# Fitting an antibody to a YdhG-like domain

An arginine sits beside a tyrosine in a loop of the target, a YdhG-like domain-containing protein, offering both a positive charge and a flat group to stack against. The binder is an antibody Fv. All structures and binding changes here are computed predictions, not observations.

Target: MCQDQSMKTSIATSVDEYIAAQPEGLRPKLEQVRAAIRKAVPDAVEGIGYRMPGYKLHGKPMLYFAGFKEHYSLFAASGTFFAALEEELRGYELRKGTIHFRLDKPVPVKLIGRIAKLRAEGIAAARKKATQ

Starting design: VH: EVQLVQSGAEVKKPGASVKVSCKASGYTDTDAFTHWVRQAPGQGLEWIGYIFDYNGAYTYRRKFQGRVTMTADTSTSTVYMELSSLRSEDTAVYYCAREDSFDPIMPLLYWGQGTLVTVSS VL: DVQVTQSPSSLSASVGDRVTITCRSSQSVSWWNMEYFLSWYLHKPGKAPQLLIYETSDRASGVPDRFSGSGSGTDFTLTISSLQPEDFATYYCQQISSDGATFGQGTKVEIK

This is the structural model for those sequences.
Amino acid sequence: MCQDQSMKTSIATSVDEYIAAQPEGLRPKLEQVRAAIRKAVPDAVEGIGYRMPGYKLHGKPMLYFAGFKEHYSLFAASGTFFAALEEELRGYELRKGTIHFRLDKPVPVKLIGRIAKLRAEGIAAARKKATQ
Amino acid sequence: EVQLVQSGAEVKKPGASVKVSCKASGYTDTDAFTHWVRQAPGQGLEWIGYIFDYNGAYTYRRKFQGRVTMTADTSTSTVYMELSSLRSEDTAVYYCAREDSFDPIMPLLYWGQGTLVTVSS
Amino acid sequence: DVQVTQSPSSLSASVGDRVTITCRSSQSVSWWNMEYFLSWYLHKPGKAPQLLIYETSDRASGVPDRFSGSGSGTDFTLTISSLQPEDFATYYCQQISSDGATFGQGTKVEIK
Repeated sequence: MCQDQSMKTSIATSVDEYIAAQPEGLRPKLEQVRAAIRKAVPDAVEGIGYRMPGYKLHGKPMLYFAGFKEHYSLFAASGTFFAALEEELRGYELRKGTIHFRLDKPVPVKLIGRIAKLRAEGIAAARKKATQ
Repeated sequence: EVQLVQSGAEVKKPGASVKVSCKASGYTDTDAFTHWVRQAPGQGLEWIGYIFDYNGAYTYRRKFQGRVTMTADTSTSTVYMELSSLRSEDTAVYYCAREDSFDPIMPLLYWGQGTLVTVSS
Repeated sequence: DVQVTQSPSSLSASVGDRVTITCRSSQSVSWWNMEYFLSWYLHKPGKAPQLLIYETSDRASGVPDRFSGSGSGTDFTLTISSLQPEDFATYYCQQISSDGATFGQGTKVEIK
């Protein structure tokens, strides 16, 4: 028996449902994040994982995002990829594959797309190594 | 440093309900999940579910779905877990536990002191 | 549902022994090639559980370096390199997944 959304008592089952449940100011920000990821990696499968919107590529977790009261975050879990983007990530709050974005700034869609592509390339490289 | 303080021990009869509170003091961050975990006598730790303090979104372990309800009151930094239709096997120490901040890796850094719930006729 | 199985269920060891506890998950726990939503907890009678290891191998603050974690995929290990009297406890692994969190059944370590 699924409980309806009347009291926000369950985890969303789709990214559409997740974003619709967010505060009005956050929704367009999250839609821009969603669009940037999908544009960068169109083959990624969208869904809900680990309680947040996420993307899998070839069955492997690729990238996740979530909205919060005062920020939104992108979860991209590789220190190697952070080194490749070190200059571009200056000024962002970073924590173990997590990037925090302020609500009072524009969504950095170009940066998010680059992060998604680097993550996808890492998954592809790991897949190639595993089959050799 | 965050401290989690739980409500006191309860004695209940089979068929009753119990509601345990978990109040955060010190630093409080609604961008985290509060988990509930129990331990029955002679048993291991059993995860019950979690609630996202910010918006009340929850996940319950299937075993408890239909008998457990979790709610959050951000104005008082308090989370509640209610377990209904109590049975003797629900006798346990109930813990709340919290992450430091939202992270998919979610180490449970802060733990409440535990609340003993005894279900006996 | 994710199943998490620890082994052994209990063990007895002397102070100074190397102790190894294993944890096997029914689902892979990889996240971004991080190894990864697997944590280890210590639990002593009358006390709340205490986080020892998170992200498979990262020690929580104040945890001595005799505790180490390793593993990947479905198989994970907690090692105590030189058992101390205060290490008598029950140890639990925990996996976070899309289905929530799952604790292993626990490993009781008895000191003799």

Numbering is sequential along each chain, and binder residues are marked VH or VL. The start is the first running best. Its modelled pose is too uncertain to assign contacts.

## The heavy and light chain loops

Q: Do VH G56->Y, VH E99->D and VL I96->Y make this a weaker binder?

A: Yes, weaker in the prediction. Neither design docks reliably, so the cause is unknown.

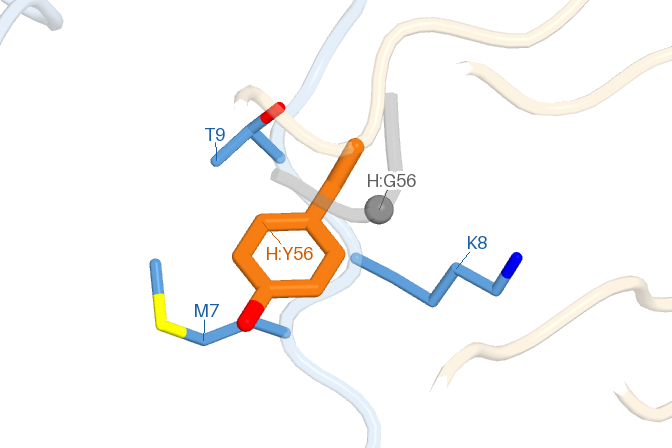
VH G56->Y is shown with target M7, K8 and T9, the old side chain gray, the new orange and the target blue. Only one of the repeated predictions is pictured each time, with dashes for its possible hydrogen bonds; the discussion ignores those that don't recur across predictions.

Q: Do VL S97->M and S98->W, in CDR-L3, make the antibody bind better?

A: No, it is predicted to bind worse. The bulkier loop brings no dependable pose.

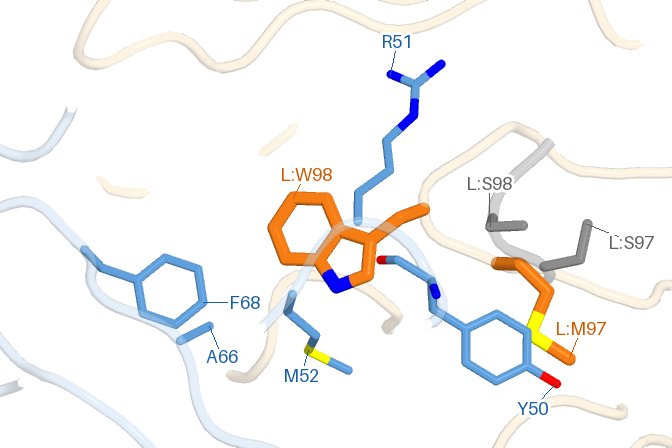
VL S97->M and S98->W are overlaid near target Y50, R51, M52, A66 and F68.

Q: For binding, is the mutant with VH Y58->L, VH P104->I and VL W31->Y an upgrade or a downgrade?

A: A predicted downgrade, with no trustworthy contacts to explain it.

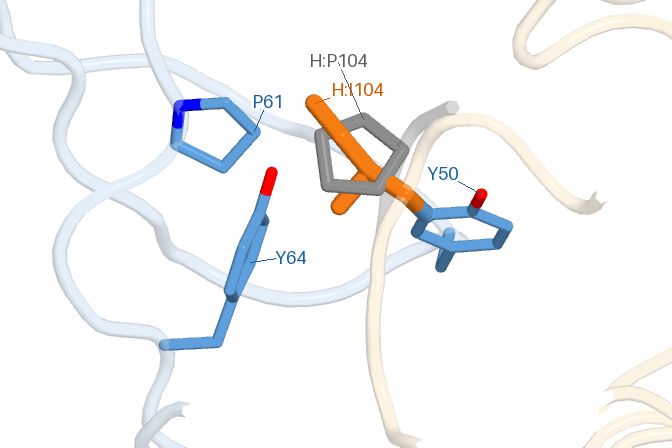
VH P104->I is overlaid near target Y50, P61 and Y64.

Q: Do VH Y58->G and VL S30->R reduce affinity?

A: Yes, computed affinity seems to decrease. A ring is lost and a charge added, but their placement is unclear.

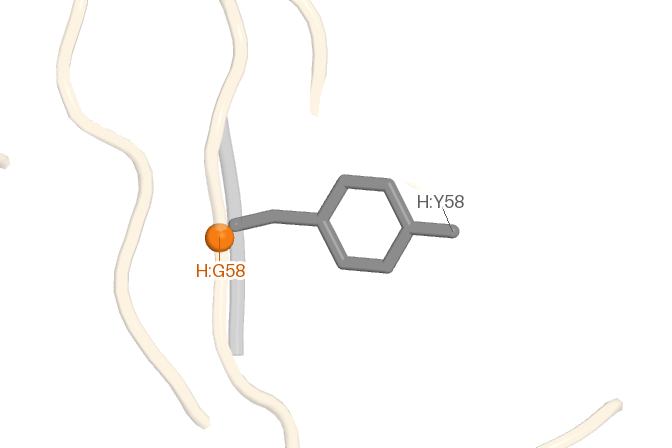
VH Y58->G is overlaid, with no target residue close enough to draw.

Q: Is the mutant with VH D31->Y and S101->W stronger or weaker than the running best?

A: Weaker, as modelled. Two extra aromatic side chains leave the pose unsettled.

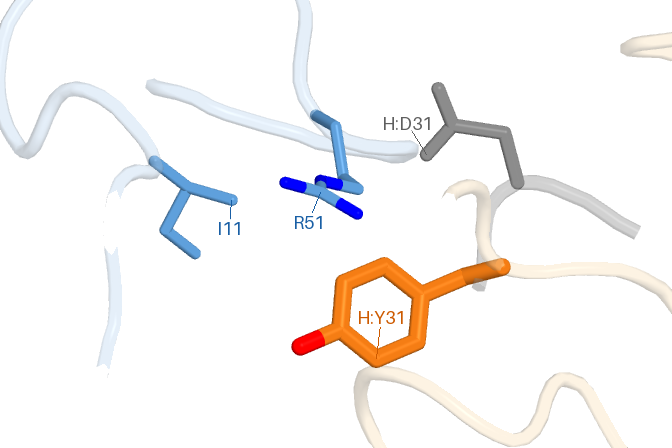
VH D31->Y is overlaid near target I11 and R51.

Q: Do VH A57->I and Y58->T, in CDR-H2, weaken the binder?

A: Yes, weaker binding is expected, again without a reliable pose.

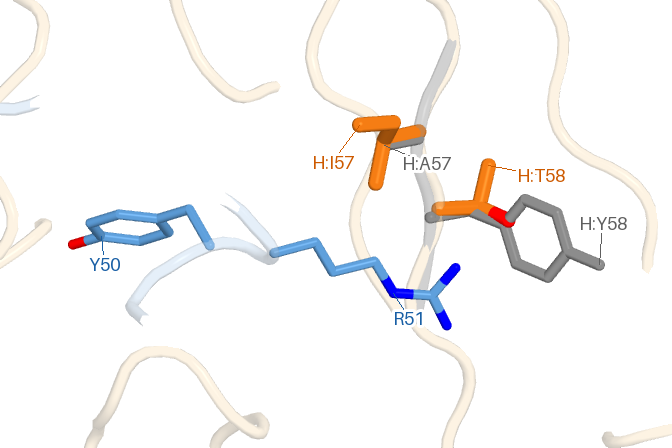
VH A57->I and Y58->T are overlaid near target Y50 and R51.

Q: Do VH P104->I and M106->D, in CDR-H3, improve binding?

A: No, predicted binding stays about the same. Docking is still uncertain, and the start remains the running best.

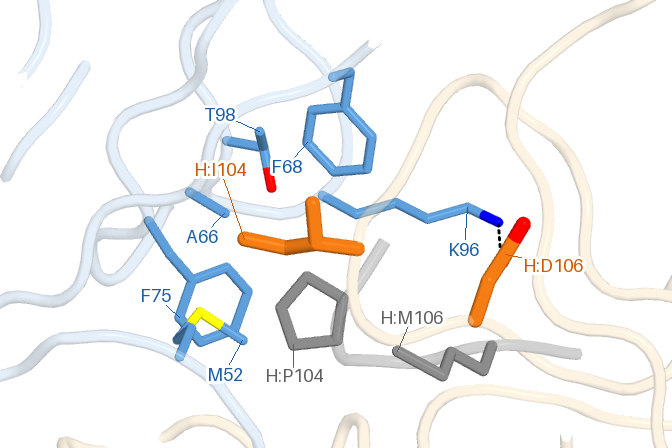
VH P104->I and M106->D are overlaid near target M52, A66, F68, F75, K96 and T98.

Q: Is the mutant with VH F33->Y and F102->H an upgrade or a downgrade?

A: A predicted upgrade, and it becomes the running best. In a now interpretable pose, VH Y33 rests against target R51, the loop arginine. VH H102 meets target R95 and H100 and hydrogen-bonds to the latter. Rings with polar groups may suit this basic patch better than phenylalanine, though neither replacement is tested alone.

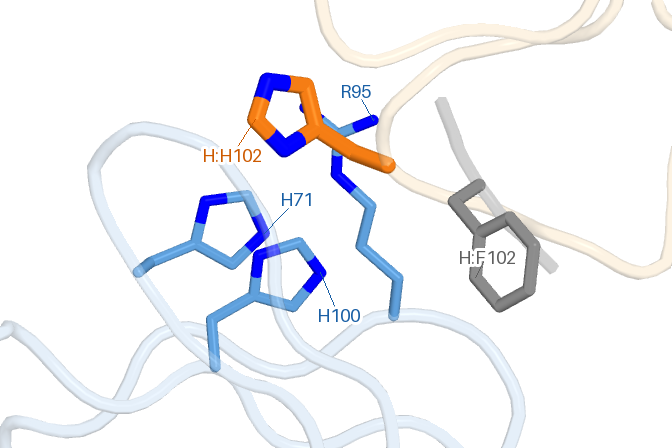
VH F102->H is overlaid near target H71, R95 and H100.

## CDR-L1 and the heavy chain loops

Q: VH I105 grazes target K96, and VL W31 grazes target K56. Do VH I105->P and VL W31->D reduce affinity?

A: No, computed affinity seems to increase, and both are kept. VH P105 makes no lasting contact, and VL D31 only brushes target K56. VH D103 gains packing against target R95, while VH Y60 and Q65 release target K8. Proline may stiffen CDR-H3, and aspartate may complement the lysine's charge.

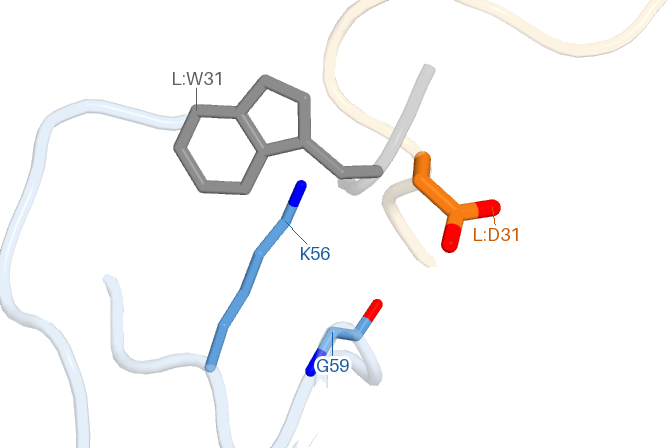
VL W31->D is shown with target K56 and G59.

Q: VH A57 lightly touches target S10 and I11, VL N33 skims target Y50, and VL Y36 lies against target F75. Is the mutant with VH A57->I, VL N33->D and VL Y36->N stronger or weaker than the running best?

A: Stronger in the model, so all three carry forward. VH I57 nestles against target I11, VL D33 skims target Y50 and P61, and VL N36 has no steady partner. The pose shifts, restoring the target K8 contacts. VH H102 takes over from VH D31 against target F68 and loses a backbone hydrogen bond to target H100. The hydrophobic pairing of isoleucines plausibly helps, but context matters: VH I57 was also in an earlier losing mutant.

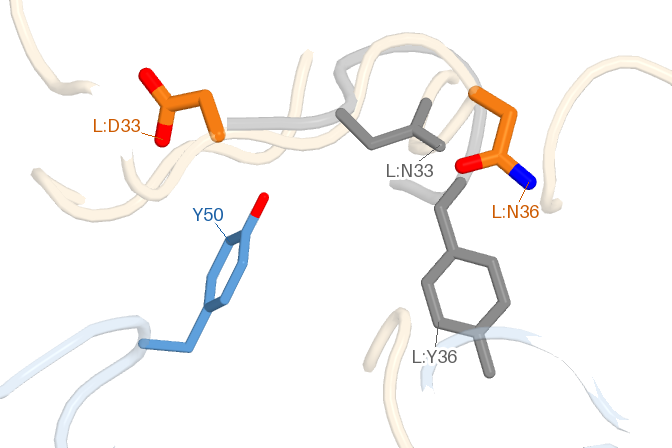
VL Y36->N and N33->D are overlaid near target Y50.

## CDR-H2 and its surroundings

Q: VH F52 presses against target F68, and VH M106 against target R51. Do VH F52->L and M106->Q make a weaker binder?

A: Yes, predicted binding is weaker, and both are dropped. Neither new side chain holds a contact. VH I57 leaves target I11, and VH H102 trades target F68 and H71 for H100. Lost packing or this wider rearrangement could be responsible.

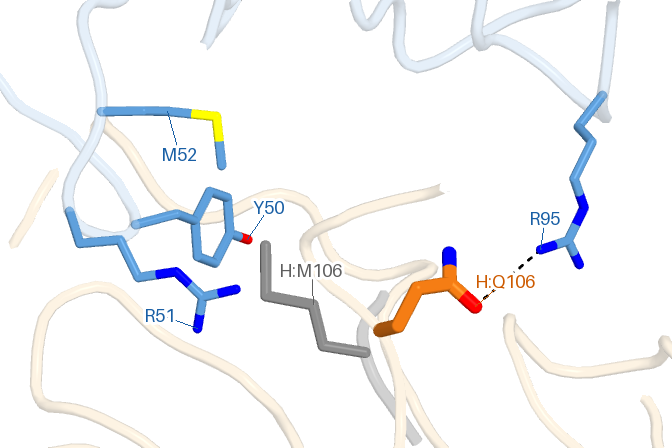
VH M106->Q is shown with target Y50, R51, M52 and R95.

Q: VH D31 touches target K69 and hydrogen-bonds to its backbone, VH Y54 lies against target P23, F68 and K69, and VL S97 grazes target Y50. Do VH D31->F, VH Y54->S and VL S97->R improve binding?

A: No, the mutant is predicted to bind far worse and is discarded. Both VH positions lose their hold. VL R97 still only grazes target Y50, although VL S98 gains packing there. Phenylalanine cannot supply aspartate's hydrogen bond and serine lacks tyrosine's broad surface, which together may explain the drop.

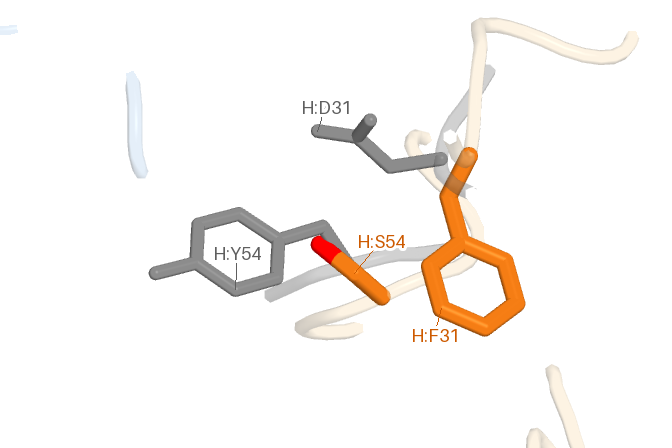
VH Y54->S and D31->F are overlaid, with no target residue close enough to draw.

Q: VH I57 sits against target I11, and VL S98 brushes target G49 and Y50. Is the mutant with VH I57->L and VL S98->M an upgrade or a downgrade?

A: A predicted downgrade, so the running best stands. VH L57 merely skims target S10, VH Y58 loses backbone hydrogen bonds with target T9 and S10, and VH Y54 leaves target F68. VL M98 makes only glancing contacts, though VL I96 gains target Y50. Leucine's different branching may fit this strand and loop less well.

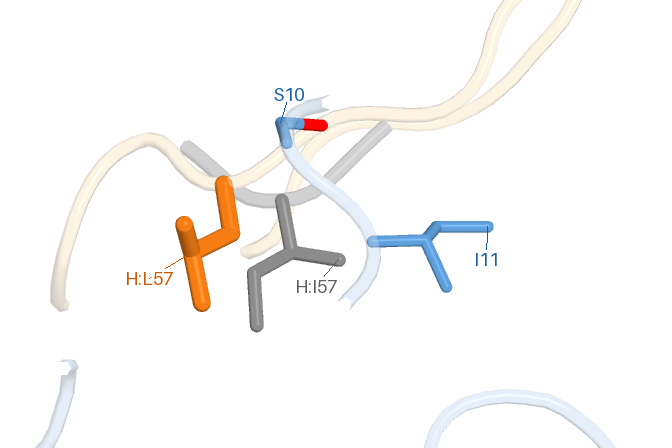
VH I57->L is shown with target S10 and I11.

Q: VH A32 has no steady partner, while VH F52 meets target F68. Do VH A32->H and F52->N reduce affinity?

A: No, modelled affinity seems to increase, and both are kept. Neither new residue holds the target. VH D31 regains target F68, while VH Y54 loses target P23 and F68. These contacts do not explain the gain, but the VH F52 ring appears dispensable here.

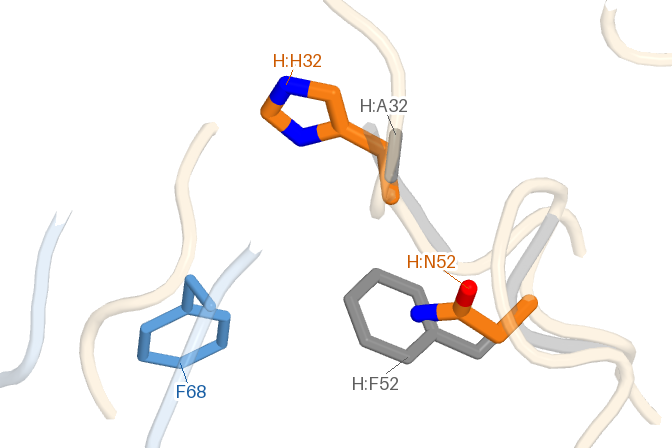
VH F52->N and A32->H are shown with target F68.

## The whole interface

This last mutant is the overall best, predicted to bind far better than the start, with moderate confidence in its interface. It carries VH A32->H, F33->Y, F52->N, A57->I, F102->H and I105->P, plus VL W31->D, N33->D and Y36->N.

Final design: VH: EVQLVQSGAEVKKPGASVKVSCKASGYTDTDHYTHWVRQAPGQGLEWIGYINDYNGIYTYRRKFQGRVTMTADTSTSTVYMELSSLRSEDTAVYYCAREDSHDPPMPLLYWGQGTLVTVSS VL: DVQVTQSPSSLSASVGDRVTITCRSSQSVSDWDMENFLSWYLHKPGKAPQLLIYETSDRASGVPDRFSGSGSGTDFTLTISSLQPEDFATYYCQQISSDGATFGQGTKVEIK

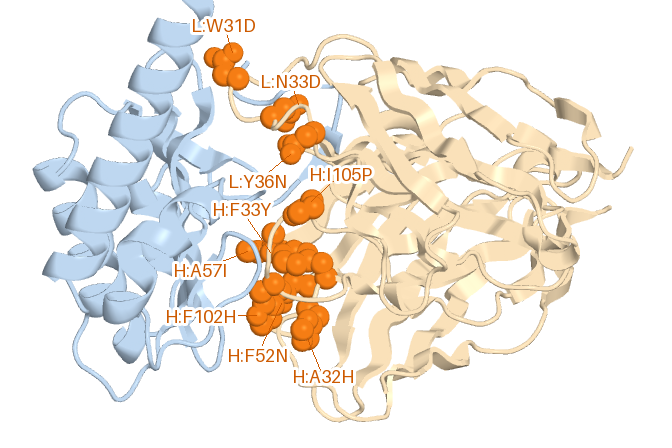
The final complex shows the target in pale blue, the binder in pale orange and the changed side chains as orange spheres.

The predictions favor acids facing the target's basic residues. VH E99 forms a salt bridge with target R51, which also lies against VH Y33 and Y50. VH D103 pairs with target R95, VL D31 with target K56, and VL E55 and D58 with target K96.

They also favor fitted rings and hydrophobic side chains. VH I57 meets target I11, VH Y58 follows target K8 to S10, and VH H102 contacts target F68 and H71. VH P104 covers target M52 and F75. VL W32 spans the strands around target G47 and Y55, while VL M34 and F37 meet target Y50, though none of these three is varied.

Because replacements come in groups, the cautions are tentative. The predictions argue against adding bulk to CDR-L3, putting leucine at VH 57, shrinking VH Y54 or Y58, and trading the hydrogen-bonding VH D31 for an aromatic ring.